# Tuning a minibinder against a putative autotransporter adhesin-like protein

The target, from Chitinophaga skermanii, possibly one domain of the full protein: MSIATTRVVVQKGLSTKLEIIADKNILPYIKTQVKNECLTIGTLRNISLQPSQSIEIHITTPTLHTLRNSGSAQIVLPVTTAVEALQVYNSGSGSMELLLEAGLLEVCNSGSGELTLAGDVAKLSCNSSGSGHVKAENCFVKEVYFNASGSGQSYFSCGEKLVGFISGSGGVYYNGNPSFVQVDSPGSGKLSKN

The starting binder, 79 residues long: GWSEVRAPFTDAPFPVYLLPLDGDDTSRARVVRYVDEDGDPMATITDLDDDDGDRERRYRLRRRRDRRGRRLVELVRVD

Structure prediction before any mutation:
Amino acid sequence: MSIATTRVVVQKGLSTKLEIIADKNILPYIKTQVKNECLTIGTLRNISLQPSQSIEIHITTPTLHTLRNSGSAQIVLPVTTAVEALQVYNSGSGSMELLLEAGLLEVCNSGSGELTLAGDVAKLSCNSSGSGHVKAENCFVKEVYFNASGSGQSYFSCGEKLVGFISGSGGVYYNGNPSFVQVDSPGSGKLSKN
Amino acid sequence: GWSEVRAPFTDAPFPVYLLPLDGDDTSRARVVRYVDEDGDPMATITDLDDDDGDRERRYRLRRRRDRRGRRLVELVRVD
């Protein structure tokens, strides 16, 4: 038995576009709302949907500041997205797969879902407090700052500076040869170089 | 246990709406939201399961309230 999923694809472009592909009988239950320049996409509360196929949502926007996934959907930046700064919150059971070129990237992975990062980033601030994993081994980051307080694993690729705390049971793994490493591990999790 | 995805945008008028295509129809459709030259919120709906000759249908989005005062969006077909 296959369970259909919701996939949200976000791309930067010259114009704003929202495209939804779903079963016709599901469409009325997909809620979209813009408030304070924030697009929210979800379903009506207390409704369990069993779509026959996946729900695909494609968003084009000229600017991108924050991505927040509090549900079970997959959010994807499938094409290298260049931003000066981006805030990312993954607090549900869904996944996020982001291909980025960024100055500052701030992420919080507080649920059970997986967060995958790739590309090139100058500074990464990563707060991992849930059971989900942060897979950033293919995200080449000059300076990594992290707090790992949950049971999920975190994987980084770090070029210059690695600074953080491991107060939970999850392991933190890194590759690269940063010249500055300052990691405090008061919890049972360990820092390991791959 | 429900799906909610948030992505903040600037200058993106994506109002809350409900489509009038309720029912047991599980055929696939593509809905594209846009704003026309006059600033009116619009949508196109394309059937994906029909023969290749299926056409886009255009709609103007009109805000309404039901008898209980809840916000609804009506799809008004445009020729």

The site has two sides. The binder's first strand lies near target T40 and G42, and its second strand pairs with the target strand from L18 to A22. Between them, binder F9 rests on target L39, I59 and T61.

Every structure and every effect on binding here comes from a prediction model, not from measurement. Each step applies a few swaps to the running best, and they are carried forward only if the design improves.

## Step 1: D11A + A29D

Binder D11 sits in a loop near the like-charged target E37. A29, in the second strand, pairs its backbone with target A22 and packs against target K24.

Together, the swaps weaken predicted binding. The model finds no reliable pose, so there are no new contacts to explain why.

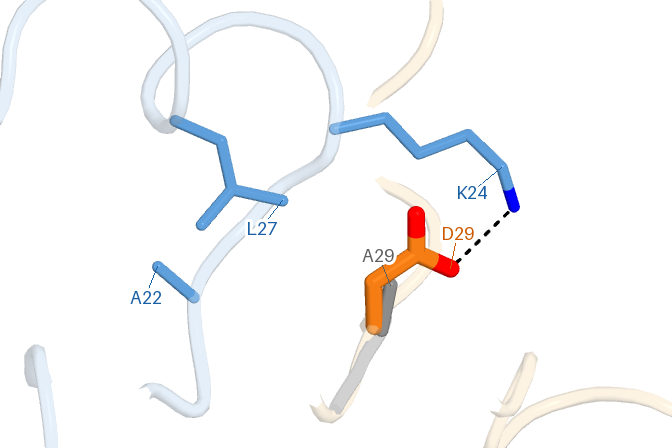
A29D beside target A22, K24 and L27, with the old side chain gray, the new one orange and the target's residues blue. Throughout, dashed lines are the polar contacts of just the one model drawn; only those that persist from model to model count as bonds in the text.

## Step 2: W2D + E4D

In the binder's first strand, W2 rests on target G42 and E4 on target T40.

In this model, the binder appears about as good at binding as before. The pose shifts: D2 makes backbone hydrogen bonds with target S70 and G71, while D4 hydrogen-bonds to T40 and forms a salt bridge with R68. These polar gains may offset losing the large ring.

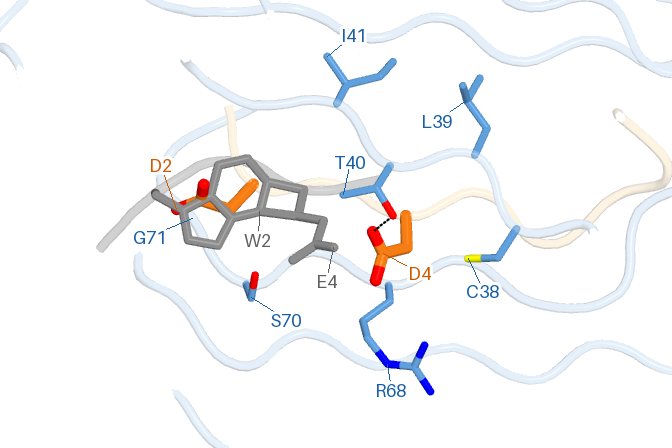
W2D + E4D near target T40, R68, S70 and G71, with the old binder laid onto the new pose.

## Step 3: E4K + R28M

Binder E4 again starts on target T40. R28, in the second strand, forms a salt bridge with target D23 and a hydrogen bond to the S54 backbone.

The predicted effect on binding is detrimental, and no dependable pose emerges. Charge is a plausible cause: methionine cannot pair with D23, and lysine may bring a positive charge near target R68.

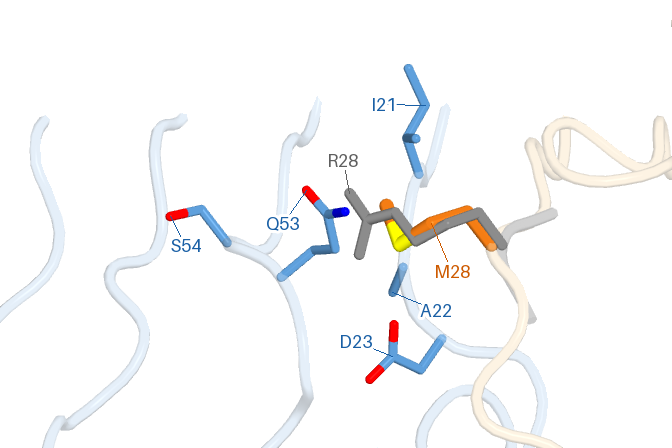
R28M among target I21, D23, Q53 and S54.

## Step 4: D25E + A29G

Binder D25, in a loop, pairs its backbone with target N25, and A29 does so with A22. Both pack against target K24.

Under these swaps, computed affinity hardly moves. E25 only packs on N25, but G29 keeps the backbone pairing, and binder D22 and S27 pick up contacts with K24. The alanine's methyl group seems dispensable here.

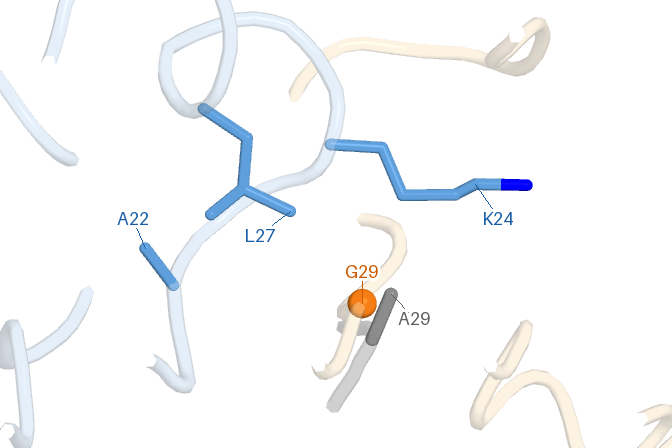
A29G beside target A22, K24 and L27.

## Step 5: S3V + P13A + G23P

Binder S3, in the first strand, only grazes target A73. Loop residues P13 and G23 just reach target V34 and N25, respectively.

The trio strengthens predicted binding and becomes the running best. In a shifted pose, V3 packs on target V8 and I75 and pairs its backbone with I41. P23 makes a backbone hydrogen bond to target N25, while A13 has no lasting contact. Valine favors strands and suits these hydrophobic neighbors, so it may contribute, though it is not tested alone.

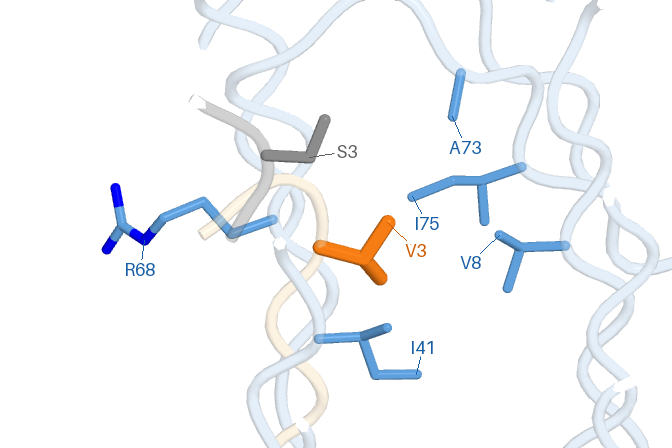
S3V near target V8, I41 and I75, with the old binder laid onto the new pose.

## Step 6: L21M + D47Q + L48K

Binder L21 brushes target N25 and P28, and L48 brushes target I21. D47, in the third strand, forms a salt bridge with target K24.

In this model, binding appears essentially unchanged. M21 packs on target K24 and P28, Q47 hydrogen-bonds to K24, and K48 makes no steady contact. Binder D25 takes over the salt bridge, which may cover for the lost charge.

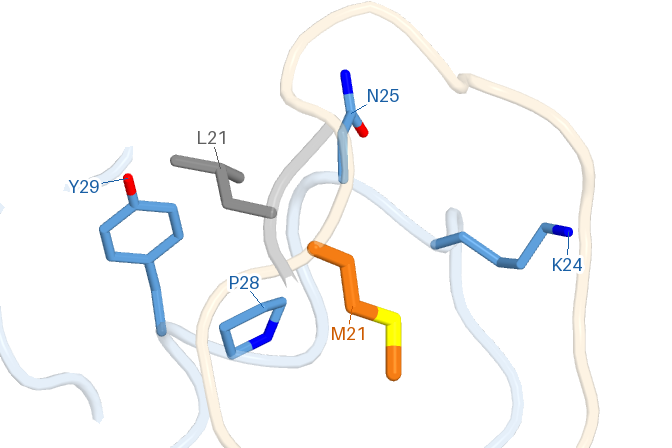
L21M beside target K24, N25, P28 and Y29.

## Step 7: E4D + P15G

In the running best, binder E4 packs on target C38 and T40 and holds R68 through backbone pairing and a salt bridge. Loop residue P15 skims target T32.

The predicted effect is strongly favorable, and both swaps are carried forward. The shorter D4 keeps the salt bridge and adds a hydrogen bond to T40. Binder G15 and V16 now make backbone hydrogen bonds to T32, perhaps because removing the rigid proline lets the loop settle. E4D brought no net gain alongside W2D on the earlier design, so it cannot simply take the credit.

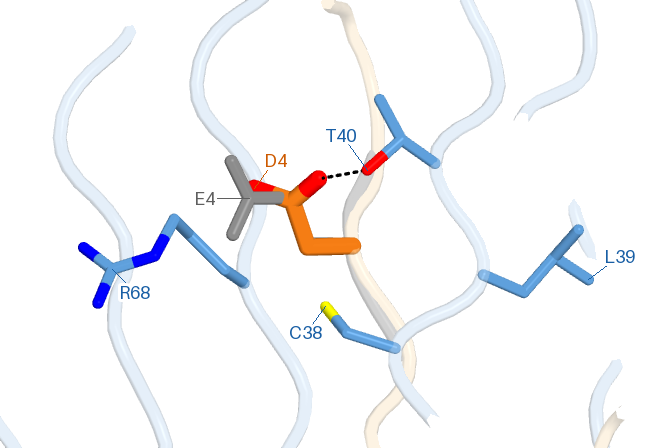
E4D beside target C38, T40 and R68.

## Step 8: F9I + T26A

Binder F9 reaches from its loop to target T16, L39, I59 and T61. T26 has only glancing contact with target D23 and N25.

Under this pair, predicted affinity falls. A26 stays peripheral, while I9 keeps T16 and L39 but loses I59 and T61. Isoleucine is probably too short to fill the space the ring occupies.

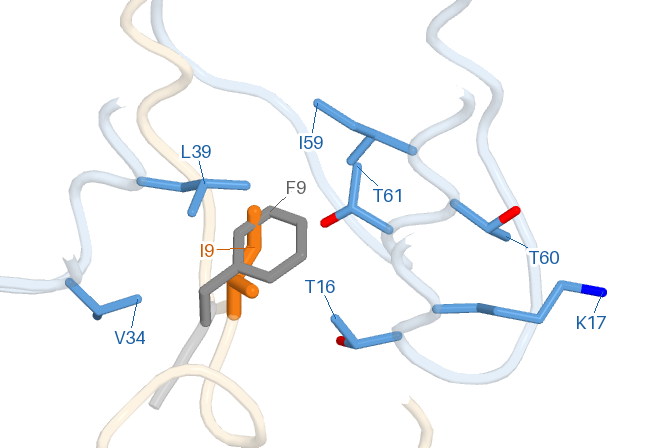
F9I among target T16, L39, I59 and T61.

## Step 9: G1R + R6P

Binder G1 makes a backbone hydrogen bond to target S70. R6, in the first strand, packs on target H65 and T66 and pairs its backbone with both.

These swaps greatly weaken modelled binding. R1 hydrogen-bonds to target S72 instead, and P6 retains only packing on T66. Proline has no amide hydrogen to donate, which probably disrupts the pairing, though losing the arginine side chain may also matter.

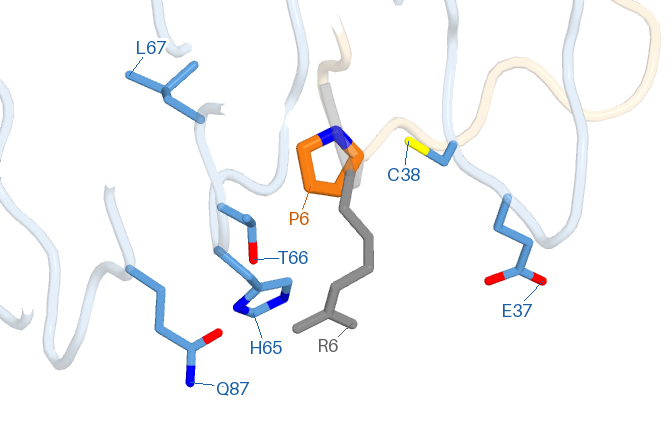
R6P near target C38, H65 and T66.

## Step 10: D4I + L21A

Binder D4 hydrogen-bonds to target T40 and forms a salt bridge with R68. Loop residue L21 packs on target K24 and L27.

In this model, the binder appears worse at binding. I4 keeps only its backbone pairing with R68, and A21 trades its old partners for target P28. Either the missing charge or the smaller hydrophobic surface could be responsible.

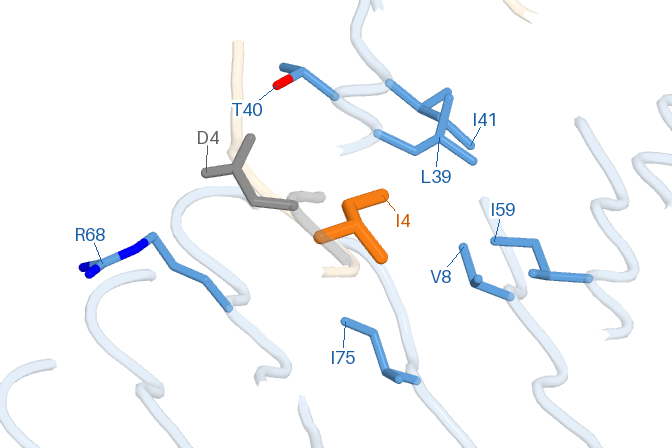
D4I near target T40, I41 and R68.

## Step 11: Y17I + L21F

Binder Y17 lies in a loop, scarcely touching target T32. L21 again starts against target K24 and L27.

The computed effect is favorable, giving a new running best. I17 remains marginal, but F21 covers target K24, L27 and the helix residue P28, and binder L19 also settles on P28. The broad ring likely covers this patch better, although the two swaps are not separated.

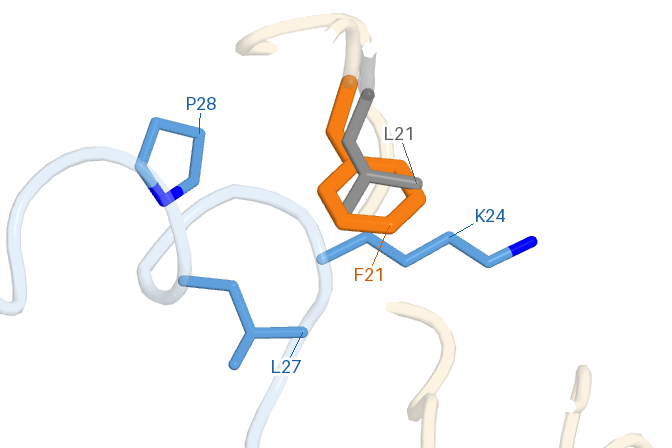
L21F against target K24, L27 and P28.

## Step 12: R6S + F14T + Y34D

Binder R6 pairs with target H65 and T66. Loop residue F14 packs on target T16, K17 and L18, and Y34, in the second strand, rests on K17.

Under these swaps, predicted affinity drops sharply. S6 keeps the pairing, but T14 moves to target Q33 and V34, and D34 has no stable contact. Stripping both rings from around K17 is a plausible cause, though R6S may share the blame.

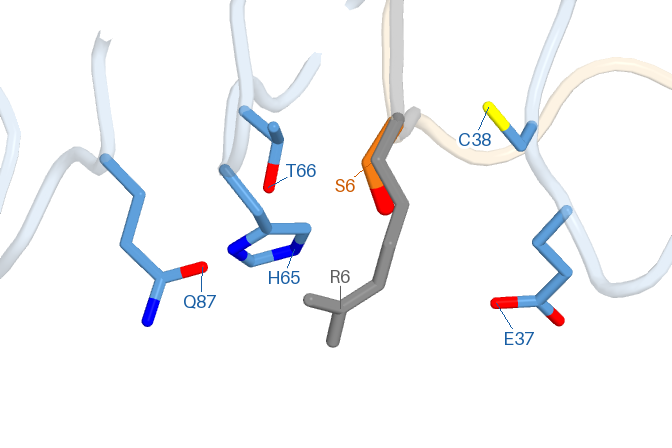
R6S near target C38, H65 and T66.

## Step 13: D11E + L19R

Binder D11 now only grazes target V34, while loop residue L19 packs on target L27 and P28.

The pair weakens predicted binding. E11 stays just as remote, and R19 loses L27 and hardly reaches P28. A charged side chain is probably a poor match for this hydrophobic patch.

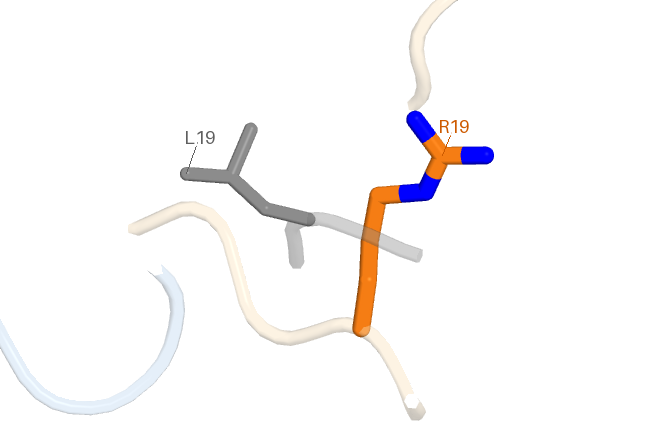
L19R, with the old binder laid onto the new pose and no target residue close enough to draw.

## Step 14: G1T + R6V + Y34N

Binder G1 hydrogen-bonds to target S70, R6 pairs with H65 and T66, and Y34 rests on K17.

In this model, the binder appears much worse at binding. Yet all those contacts survive, and T1 and V6 add packing on target T40 and C38, respectively. The contacts do not explain the loss.

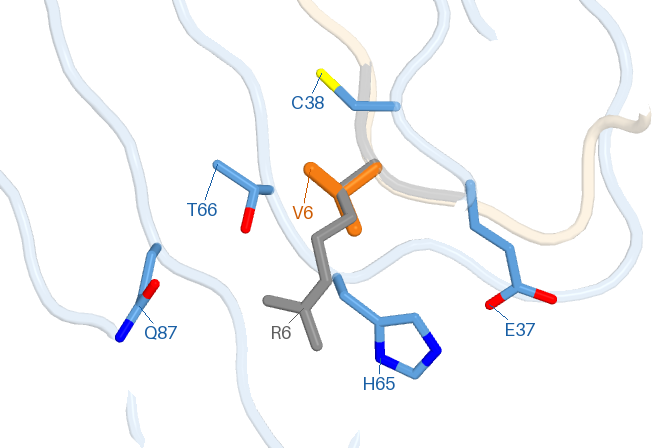
R6V near target C38, H65 and T66.

## Step 15: V5G + I17L

Binder V5, in the first strand, pairs its backbone with target L39 and packs on L67. I17 skims target T32.

The predicted effect is severely detrimental. L17 is still marginal, whereas G5 loses both interactions, and binder W2 loses its hydrogen bonds to target S70. Glycine offers no side chain and much backbone freedom, so it probably loosens the strand.

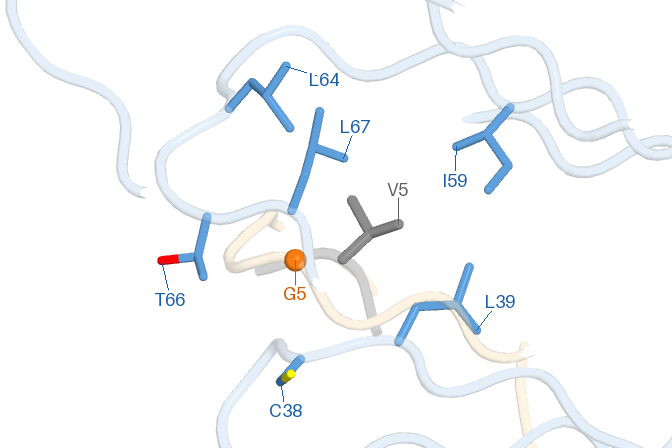
V5G near target L39, T66 and L67.

## Step 16: D4Q + A7Y

Binder D4 engages target C38, T40 and R68. A7, just past the first strand, pairs its backbone with target E37 and packs on T61.

Under these swaps, computed affinity falls steeply. The pose shifts, leaving Q4 without a steady partner and Y7 just brushing target T16. Glutamine cannot form the salt bridge, and tyrosine may be too bulky for the alanine's place.

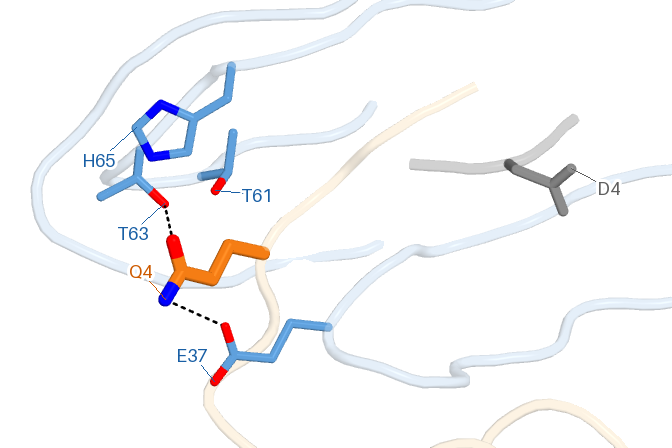
D4Q with target E37, T61, T63 and H65, the old binder laid onto the new pose.

## Step 17: D4W + R28V + A29L

Binder D4 and R28 form salt bridges with target R68 and D23, respectively. A29 pairs with target A22 and packs on K24.

The combination weakens predicted binding. W4 packs on target C38, T40 and R68, V28 touches only Q53, and L29 adds L27, while binder F21 loses K24 and L27. The new packing apparently fails to repay the lost salt bridges, and L29 may crowd F21.

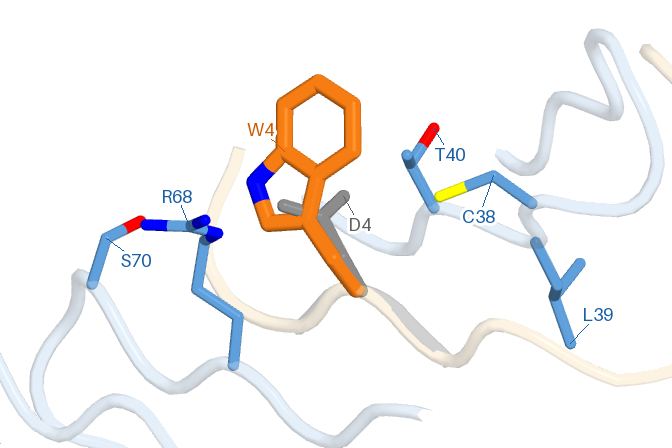
D4W near target C38, T40 and R68.

## Step 18: W2F + P8V

Binder W2 now packs among target T6, I30, I41, G42, T43 and L49. Loop residue P8 rests on target P62.

In this model, the binder appears worse at binding. F2 keeps its backbone pairing and gains target A73 but loses I30, T43 and L49, while V8 leaves P62. The smaller ring may underfill the site in this pose, and the loop may miss proline's rigidity.

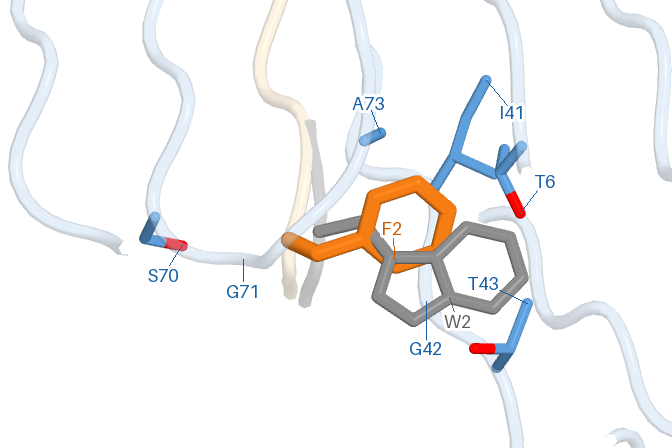
W2F near target T6, I41, G42, T43 and A73.

## The final design

The overall best comes from step 11 and carries S3V + E4D + P13A + P15G + Y17I + L21F + G23P. Its interface is confidently modelled, and it is predicted to bind far better than the start.

Its sequence: GWVDVRAPFTDAAFGVILLPFDPDDTSRARVVRYVDEDGDPMATITDLDDDDGDRERRYRLRRRRDRRGRRLVELVRVD

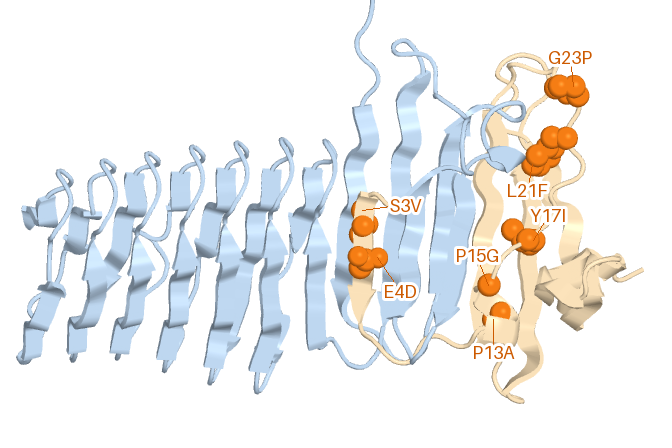
The final complex, target pale blue and binder pale orange, with side chains that differ from the start as orange spheres.

## What this target wants from a binder

The predictions favor backbone pairing on both sides of the site, with the caveat that every step changes several residues at once. The binder's first strand carries much of the interface: tryptophan at 2, valines at 3 and 5, an acid at 4, preferably aspartate, facing target T40 and R68, and a small residue at 7. Every step replacing binder R6 fares much worse, even when its contacts survive.

In the binder's loops, the model favors phenylalanine at 9, 14 and 21, glycine at 15 beside target T32, and leucine at 19 against target L27 and P28. Along the second strand, it favors arginine at 28 facing target D23, a small residue at 29, and tyrosine at 34 on target K17.

The predictions argue against proline or glycine within the first strand, removing the charges that meet target R68 and D23, shrinking the aromatic anchors, and placing a charge on the target's L27 and P28 patch.